# A Helical Minibinder on Subunit C of NADH-Quinone Oxidoreductase

## The starting complex

The target is NADH-quinone oxidoreductase subunit C from Halobacteroidaceae, possibly one domain of it. It belongs to an enzyme that passes electrons from NADH to a quinone. The binder is an 85-residue helical minibinder. All structures here are computer models, and every binding effect is a prediction scored from those modelled interfaces, not a measurement.

Target sequence: MEVELLKDQITDSSLEVKPDDLIQVMKILKSDSELAFNYLSNLTAVDYEDYFEVVYHLTSLKYKNLLEVRVRIDYQDPTITSVVDIWSSADWQEREVYDLFGINFSNHPNLKRILLTEDFVGHPLRKDYEM

Starting binder sequence: MIKEKDLKKIYKAHEKAVKARAKLVEGGLFDDEEVREAYVKAAVKFLKLLYKHGLNLWNKPMTGKPISYEDFVKLVNKELEEKAQ

Modelled complex:
């Protein structure tokens, strides 16, 4: 992916990225000298009922810039590649999202519940979660 | 349109969830069962209020300190405008 094409896709400090492009894009966002998004400040998800949207909030401390990265993933098999190798703060945040929404982060070194007990059934922040 | 009374109720739940999450994360209290349970309970309450009012605002500022009520209302209004398209 060309860096200038990526910069043209950013609208209103937001960027939608396809799952297959995520790791390449995130590496560029961190390492490109004009982008330099060196800090992952937030990682969460939105349940749209027929798909999930995984949302990353990135900060460039060098330029004082904020960027929202959004990725749509399948609801029935919700899987996305871990970014823990790019920002270590993703480790526990991916576990939080896994725990509460049931989204799998492939290649995460230790993807286990961090808030709910191991024997808890379900993911309470899903819209289809039964009380 | 969401009534002012309901916006304040949603905001109170948001504020509680953000403060509970900050206690876990910034306080380093992931080993404390009561702190974990308080956060999960607050997060579920906030999210259910959002869903009751047709909002999906969960992806917005849950880090650090709660944003102001005025900024929260701006986020709500932005989401409602986007859905009207």
């Amino acid at each position: 992916m060309e860096v200038e094409l990526l910069k043209d896709q950013i609208t209103d400090s937001s960027l939608e990225v396809k799952p297959d492009d995520l790791i390449q894009v995130m590496k560029i966002l961190k390492s490109d000298s004009e982008l330099a998004f060196n800090y992952l400040s937030n990682l969460t998800a939105v349940d749209y009922e027929d798909y999930f949207e995984v949302v990353y909030h990135l900060t460039s401390l060098k330029y004082k810039n904020l960027l929202e990265v959004r990725v749509r993933i399948d609801y029935q098999d919700p899987t996305i590649t871990s970014v823990v190798d790019i920002w270590s703060s993703a480790d526990w945040q991916e576990r939080e999202v896994y725990d509460l929404f049931g989204i799998n982060f492939s290649n995460h070194p230790n993807l286990k519940r961090i808030l709910l007990t191991e024997d808890f059934v379900g993911h309470p922040l899903r819209k289809d979660y039964e009380m | 349109m969401i009534k002012e009374k309901d916006l304040k109720k949603i905001y109170k739940a948001h504020e509680k969830a953000v403060k509970a999450r900050a206690k876990l994360v910034e306080g380093g209290l992931f080993d404390d069962e009561e702190v974990r349970e308080a956060y999960v309970k607050a997060a579920v309450k906030f999210l259910k209020l959002l869903y009751k009012h047709g909002l999906n605002l969960w992806n917005k500022p849950m880090t650090g300190k709660p944003i102001s009520y005025e900024d929260f209302v701006k986020l709500v209004n932005k989401e409602l405008e986007e859905k009207a398209q």

The binder lays two helices and a loop across the target. On helix 1, binder R21 packs on target W92 and forms a salt bridge with target E96, while binder V25 also packs on W92. Binder F30, in the loop after this helix, reaches W92, I114 and L115 of the target.

Helix 2 runs along a largely nonpolar strip of the target, L115, L116, L125 and M131, which it meets with R36, Y39, V40, A43, L47 and K48. Binder Y51 hydrogen-bonds to the backbone of target L125. The following loop carries binder N56, W58, N59 and T63 to the target's strands, where W58 hydrogen-bonds to T44 and packs on F101 and L125.

## Helix 2 against the nonpolar strip

A note on A43V + K60S: together, these replacements are predicted to weaken affinity for the target severely. In the parent, binder A43 packs on target L125, and binder K60, out in the loop, only grazes target E68. In the mutant, neither residue has a reliably modelled position. Valine is bulkier than alanine, and serine gives up lysine's positive charge near E68; either could contribute, and the pair cannot separate them. The parent is unchanged.

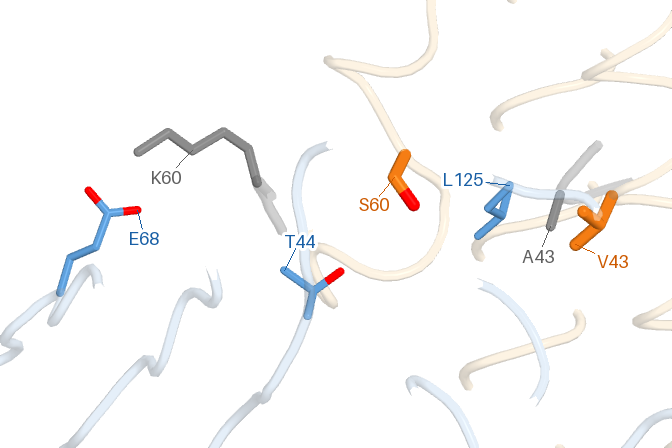
A43V and K60S near target residues T44, E68 and L125, with the old side chains in gray, the new ones in orange and the target in blue. These views use one predicted model apiece and draw its polar contacts as dashes; the discussion ignores those that don't recur across predictions.

The next change to the binder is V40M. The predicted outcome for binding is a steep decline. Binder V40 packs on target L116; M40 keeps that contact and adds L100 and P124. Binder L24 also gains L115, while F30 loses its packing on W92. More contacts thus accompany a much poorer prediction. Methionine is longer and more flexible than valine, so holding it in place may cost more than it returns. The parent stays.

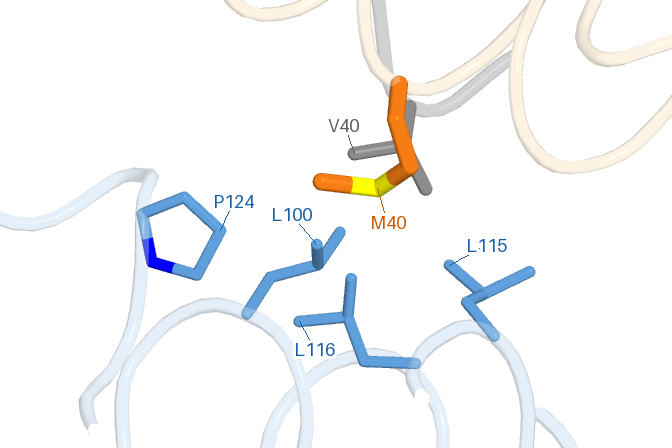
V40M beside target residues L100, L115, L116 and P124.

Predicted affinity for the V40M + K78R mutant goes down, again by a wide margin. Binder M40 packs on target L116 and P124, and binder V44 gains L125. Position 78, on helix 3, has no steady target contact as lysine or as arginine, and that replacement preserves the positive charge. F30 is not seen to lose W92 this time, so that loss cannot be the common explanation. The contacts alone do not account for the drop, though methionine's extra length and flexibility remain a plausible cause. The parent is retained.

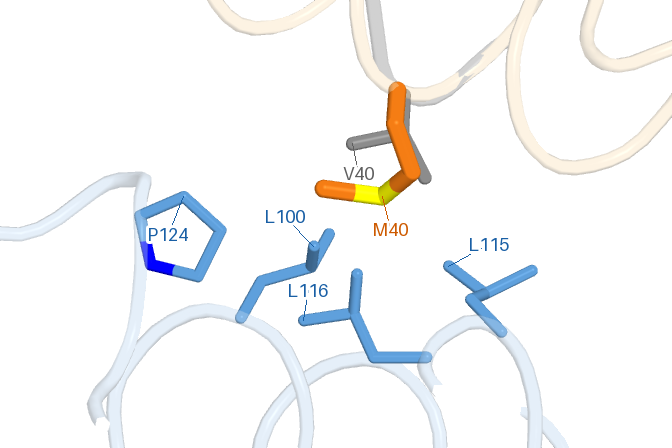
The V40M replacement from the double mutant, with target residues L100, L115, L116 and P124.

## The loop tip and the charged end of helix 1

Judged against the parent, N56Y confers virtually no change in predicted binding. Binder N56 packs on target V46 and Y48 and hydrogen-bonds to K127. Y56 keeps Y48 and the K127 bond, gives up V46, and adds a hydrogen bond to E49. Elsewhere, binder L24 gains L115. Tyrosine is larger but still polar, so its gains and losses may roughly cancel. The replacement is not carried forward.

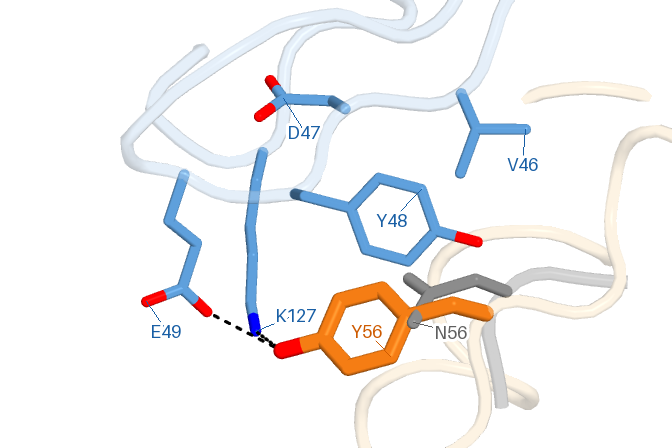
N56Y among target residues V46, D47, Y48, E49 and K127.

The R21I form of the binder is predicted to grip the target far less tightly. Binder R21 does two jobs in the parent: it packs on target W92 and pairs its positive charge with the negative charge of E96. Isoleucine is nonpolar and cannot form that salt bridge, a likely reason for the decline. The model gives I21 no dependable placement, so its actual contacts remain unknown. R21 stays in the parent.

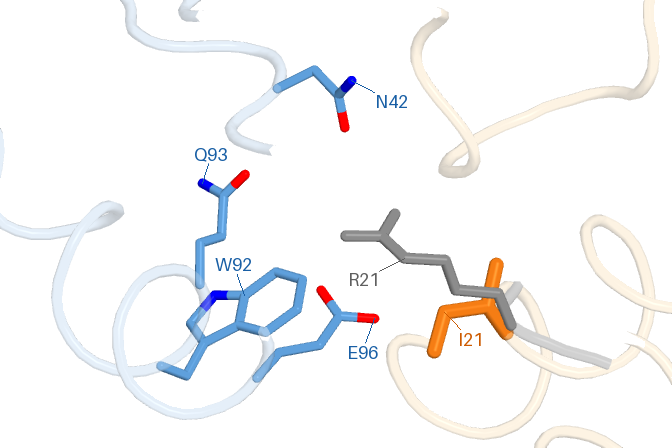
R21I laid onto the parent's pose, near target residues N42, W92, Q93 and E96.

If V44N is made, the binder is expected to bind the target much worse. Binder V44 sits on helix 2, only lightly touching target P124 and L125. Asparagine brings a polar group to these nonpolar neighbors, which probably suits them less well than valine does. Its position in the mutant is not reliably modelled, so this remains an inference from the parent's surroundings. The parent keeps valine.

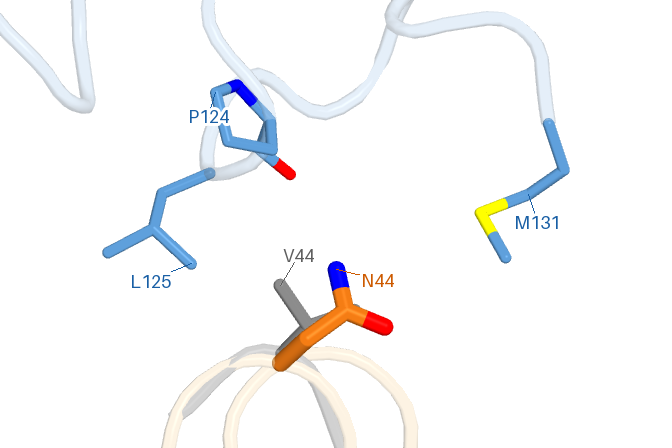
V44N laid onto the parent's pose, with target residues P124, L125 and M131.

A note on R21N + N59G: this pair is predicted to weaken affinity for the target greatly. Binder N21 has no charge to offer target E96, whereas the parent's arginine does. In the loop, binder N59 packs on target V46 and V55, and glycine has no side chain with which to do so. Both losses are plausible contributors, but the mutant's pose is uncertain and the two effects cannot be separated. Neither replacement is adopted.

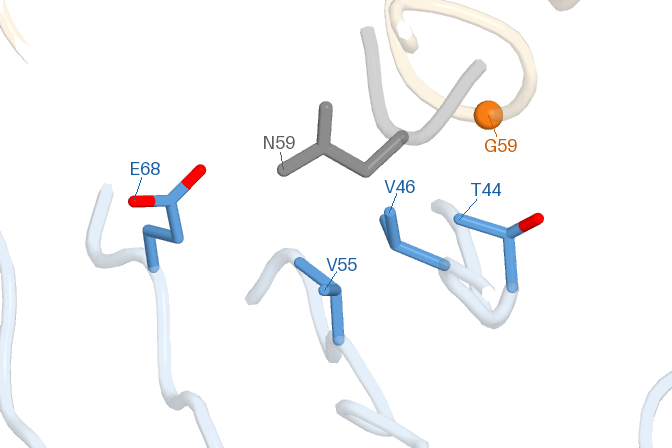
N59G laid onto the parent's pose, with target residues T44, V46, V55 and E68.

## Between the helices

A further change is made to the binder: L24F. The predicted outcome for binding is a marked decline. Binder L24 barely meets target L115, while F24 packs on W92, I114 and L115. Binder Y39 and V44 also gain contacts, with E96 and M131. But F30 loses L115, W58 loses its hydrogen bond to T44, and N59 loses V55. The larger aromatic ring may gain its own contacts by disturbing those of its neighbors. The parent is unaltered.

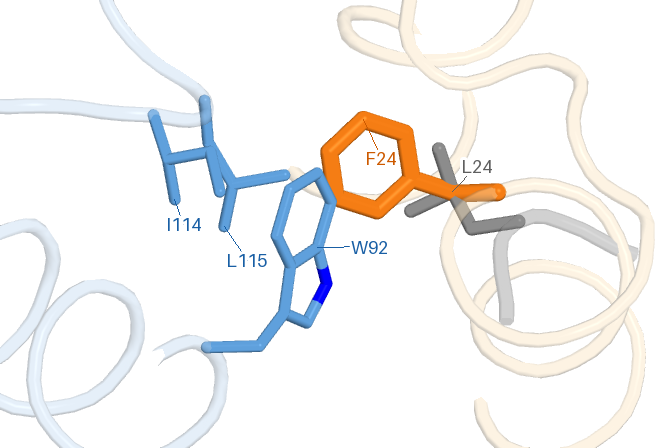
L24F against target residues W92, I114 and L115.

Predicted affinity for the Y39I + K48W mutant goes down sharply. In the parent, binder Y39 packs on target L115 and hydrogen-bonds to E96, while binder K48 packs on M131. Isoleucine's side chain cannot make that hydrogen bond, and tryptophan replaces a flexible charged chain with a bulky aromatic one. Either change could matter; with no trustworthy pose, the contacts do not show which. Both original residues remain.

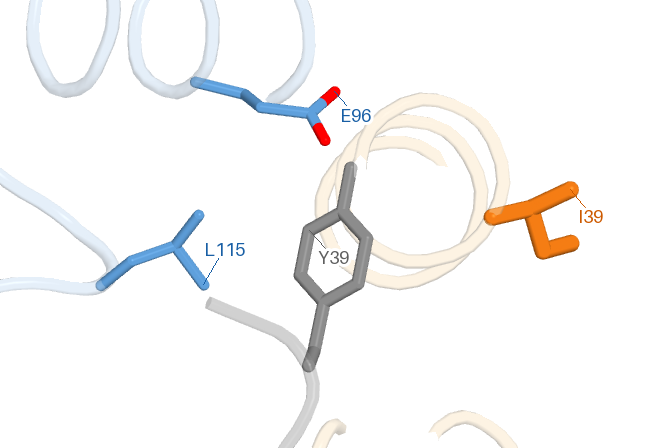
Y39I laid onto the parent's pose, near target residues E96 and L115.

## Helix 2 and the loop over the strands

Judged against the parent, L47Q + N59D confers improved predicted binding, a clear gain. Binder Q47 still packs on target L125, as leucine does. Binder D59 keeps V46, loses V55, and gains packing on R70 along with a salt bridge to it; its backbone also hydrogen-bonds to H57. The new pairing of opposite charges is a reasonable explanation, even though binder K60 now lies near R70 with the same charge. Q47's share is unresolved. Both replacements enter the new parent.

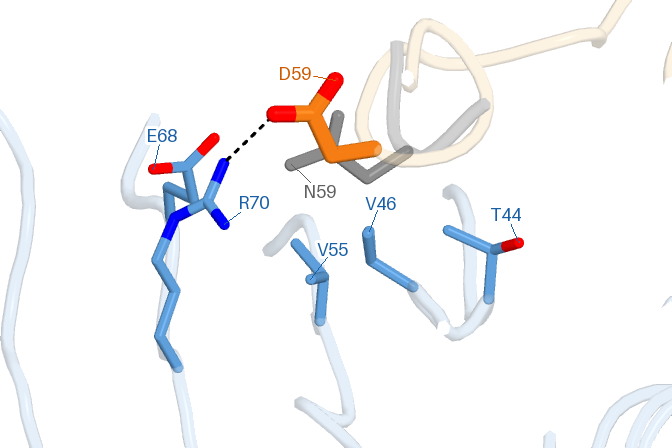
N59D with target residues T44, V46, V55, E68 and R70.

The A43L + V44W form of the binder is predicted to grip the target far less tightly. In this parent, binder A43 barely meets target L125 and V44 packs on P124. Both replacements are nonpolar but considerably larger, so crowding on this face of helix 2 is a fair inference. The mutant's placement is too uncertain to confirm it or to assign the effect to one residue. The parent, with Q47 and D59, stands.

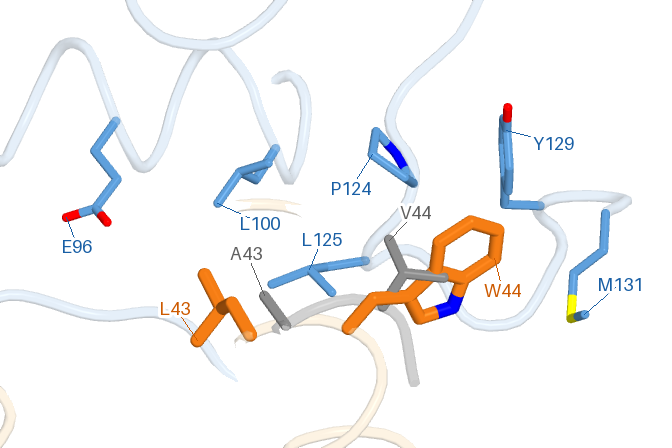
A43L and V44W near target residues E96, L100, P124, L125, Y129 and M131.

## Positions 67 and 41

If I67M is made, the binder is expected to bind the target about equally well. Position 67 lies in a loop and has no steady target contact with either side chain. Exchanging one nonpolar residue for another there leaves the modelled interface essentially untouched, which fits the flat prediction. The parent keeps isoleucine.

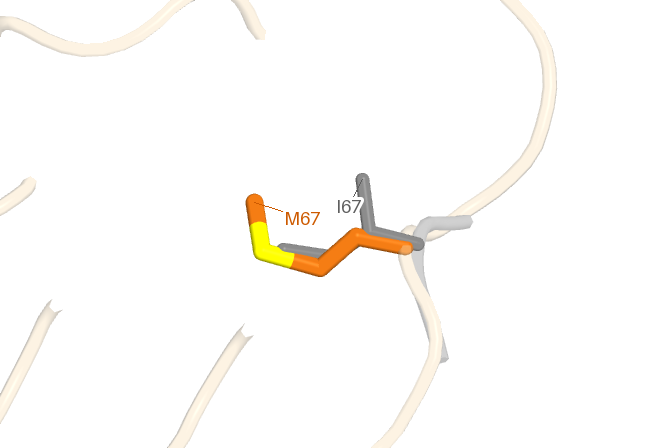
I67M, with no target residue close enough to be drawn.

A note on K41E: it is predicted to leave affinity for the target about as it is. The replacement reverses the charge on helix 2, but neither lysine nor glutamate holds a steady contact with the target. Distance from the interface probably explains why so drastic a chemical change has so little effect. K41 remains.

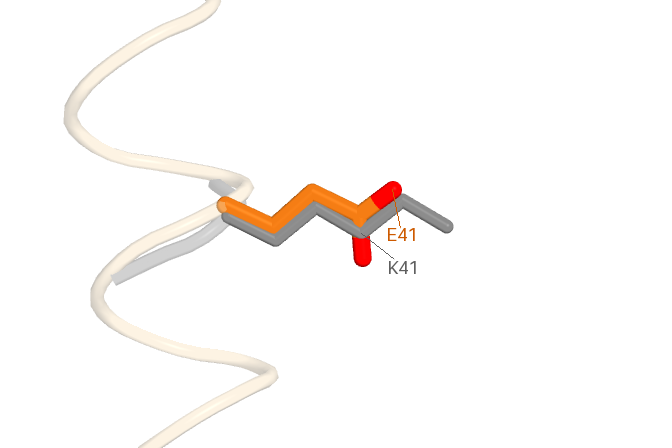
K41E, with no target residue close enough to be drawn.

## The loop's turn and its flanking aromatics

Another change is made to the binder: P61A. The predicted outcome for binding is a large improvement. Binder P61 packs on target N42 and H57, whereas A61 has no steady target contact. Next door, the backbone of binder M62 gains a hydrogen bond to N42, while D59 loses its packing on R70. Proline's ring restricts the backbone and alanine's small side chain does not, so the loop may settle better against the strand. P61A joins L47Q and N59D in the parent.

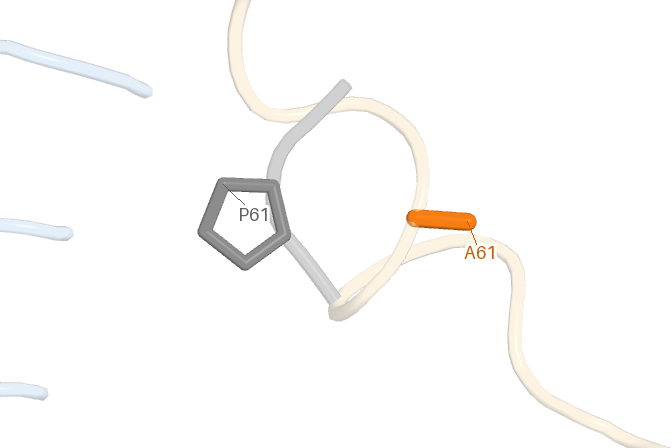
P61A, with the old binder laid onto the new pose and no target residue close enough to be drawn.

Predicted affinity for the W58M mutant goes down dramatically. Binder W58 packs on target T44, F101 and L125 and hydrogen-bonds to T44. M58 only brushes A45 and L125. Methionine is nonpolar too, but it lacks the broad aromatic surface and the hydrogen bond, which together offer a good explanation. Tryptophan stays.

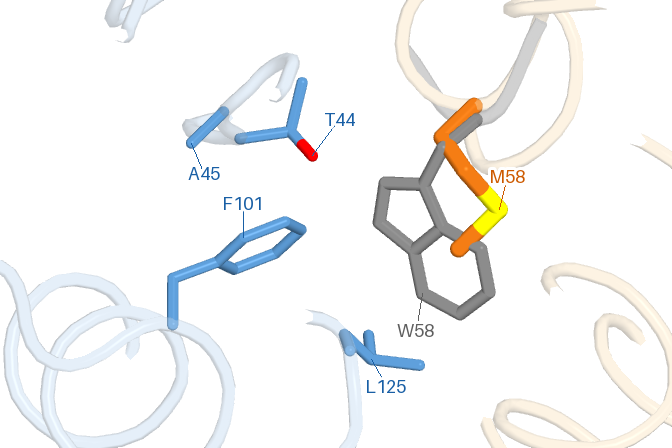
W58M among target residues T44, A45, F101 and L125.

Judged against the parent, Y51M confers no appreciable change in predicted binding. Binder Y51 packs on target K127 and hydrogen-bonds to the backbone of L125. M51 keeps the packing but loses the bond, while binder Y39 gains contact with L100. The retained packing and that new contact may offset the loss. Tyrosine remains in the parent.

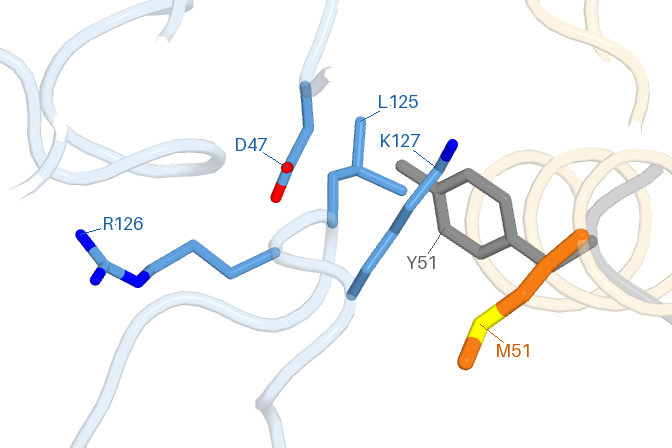
Y51M beside target residues D47, L125, R126 and K127.

The best design overall is therefore the starting binder with L47Q + N59D + P61A, predicted to bind far better than the start.

Final binder sequence: MIKEKDLKKIYKAHEKAVKARAKLVEGGLFDDEEVREAYVKAAVKFQKLLYKHGLNLWDKAMTGKPISYEDFVKLVNKELEEKAQ

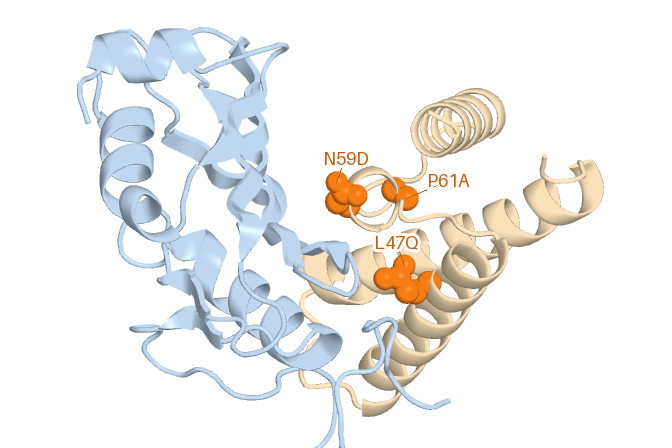
The whole final complex, with the target in pale blue, the binder in pale orange and the side chains that differ from the start as orange spheres.

## What this target wants from a binder

The predictions favor a positive charge at binder position 21, where arginine can pair with target E96 and lie against W92. They also favor tryptophan at 58, whose aromatic surface covers target F101 and L125 while it bonds to T44.

Along helix 2, compact nonpolar residues are the better choice at 40 and 44. Methionine at 40 does poorly in both mutants that carry it, and asparagine at 44 does poorly by itself. Alanine at 43 looks preferable to larger residues, though it was only ever replaced alongside another position. Tyrosine at 39 and lysine at 48 are also best kept, with the same reservation. At 24, leucine is favored over phenylalanine, despite the latter's extra contacts.

Over the strands, an acidic residue at 59 suits target R70, although its gain came together with glutamine at 47. Alanine at 61 is strongly favored over proline. Positions 51 and 56 tolerate the replacements described, as do 41 and 67, which lie away from the target.

The broader lesson is to match charge at the edges, keep the helix 2 face compact, and avoid judging a replacement by its number of new contacts alone.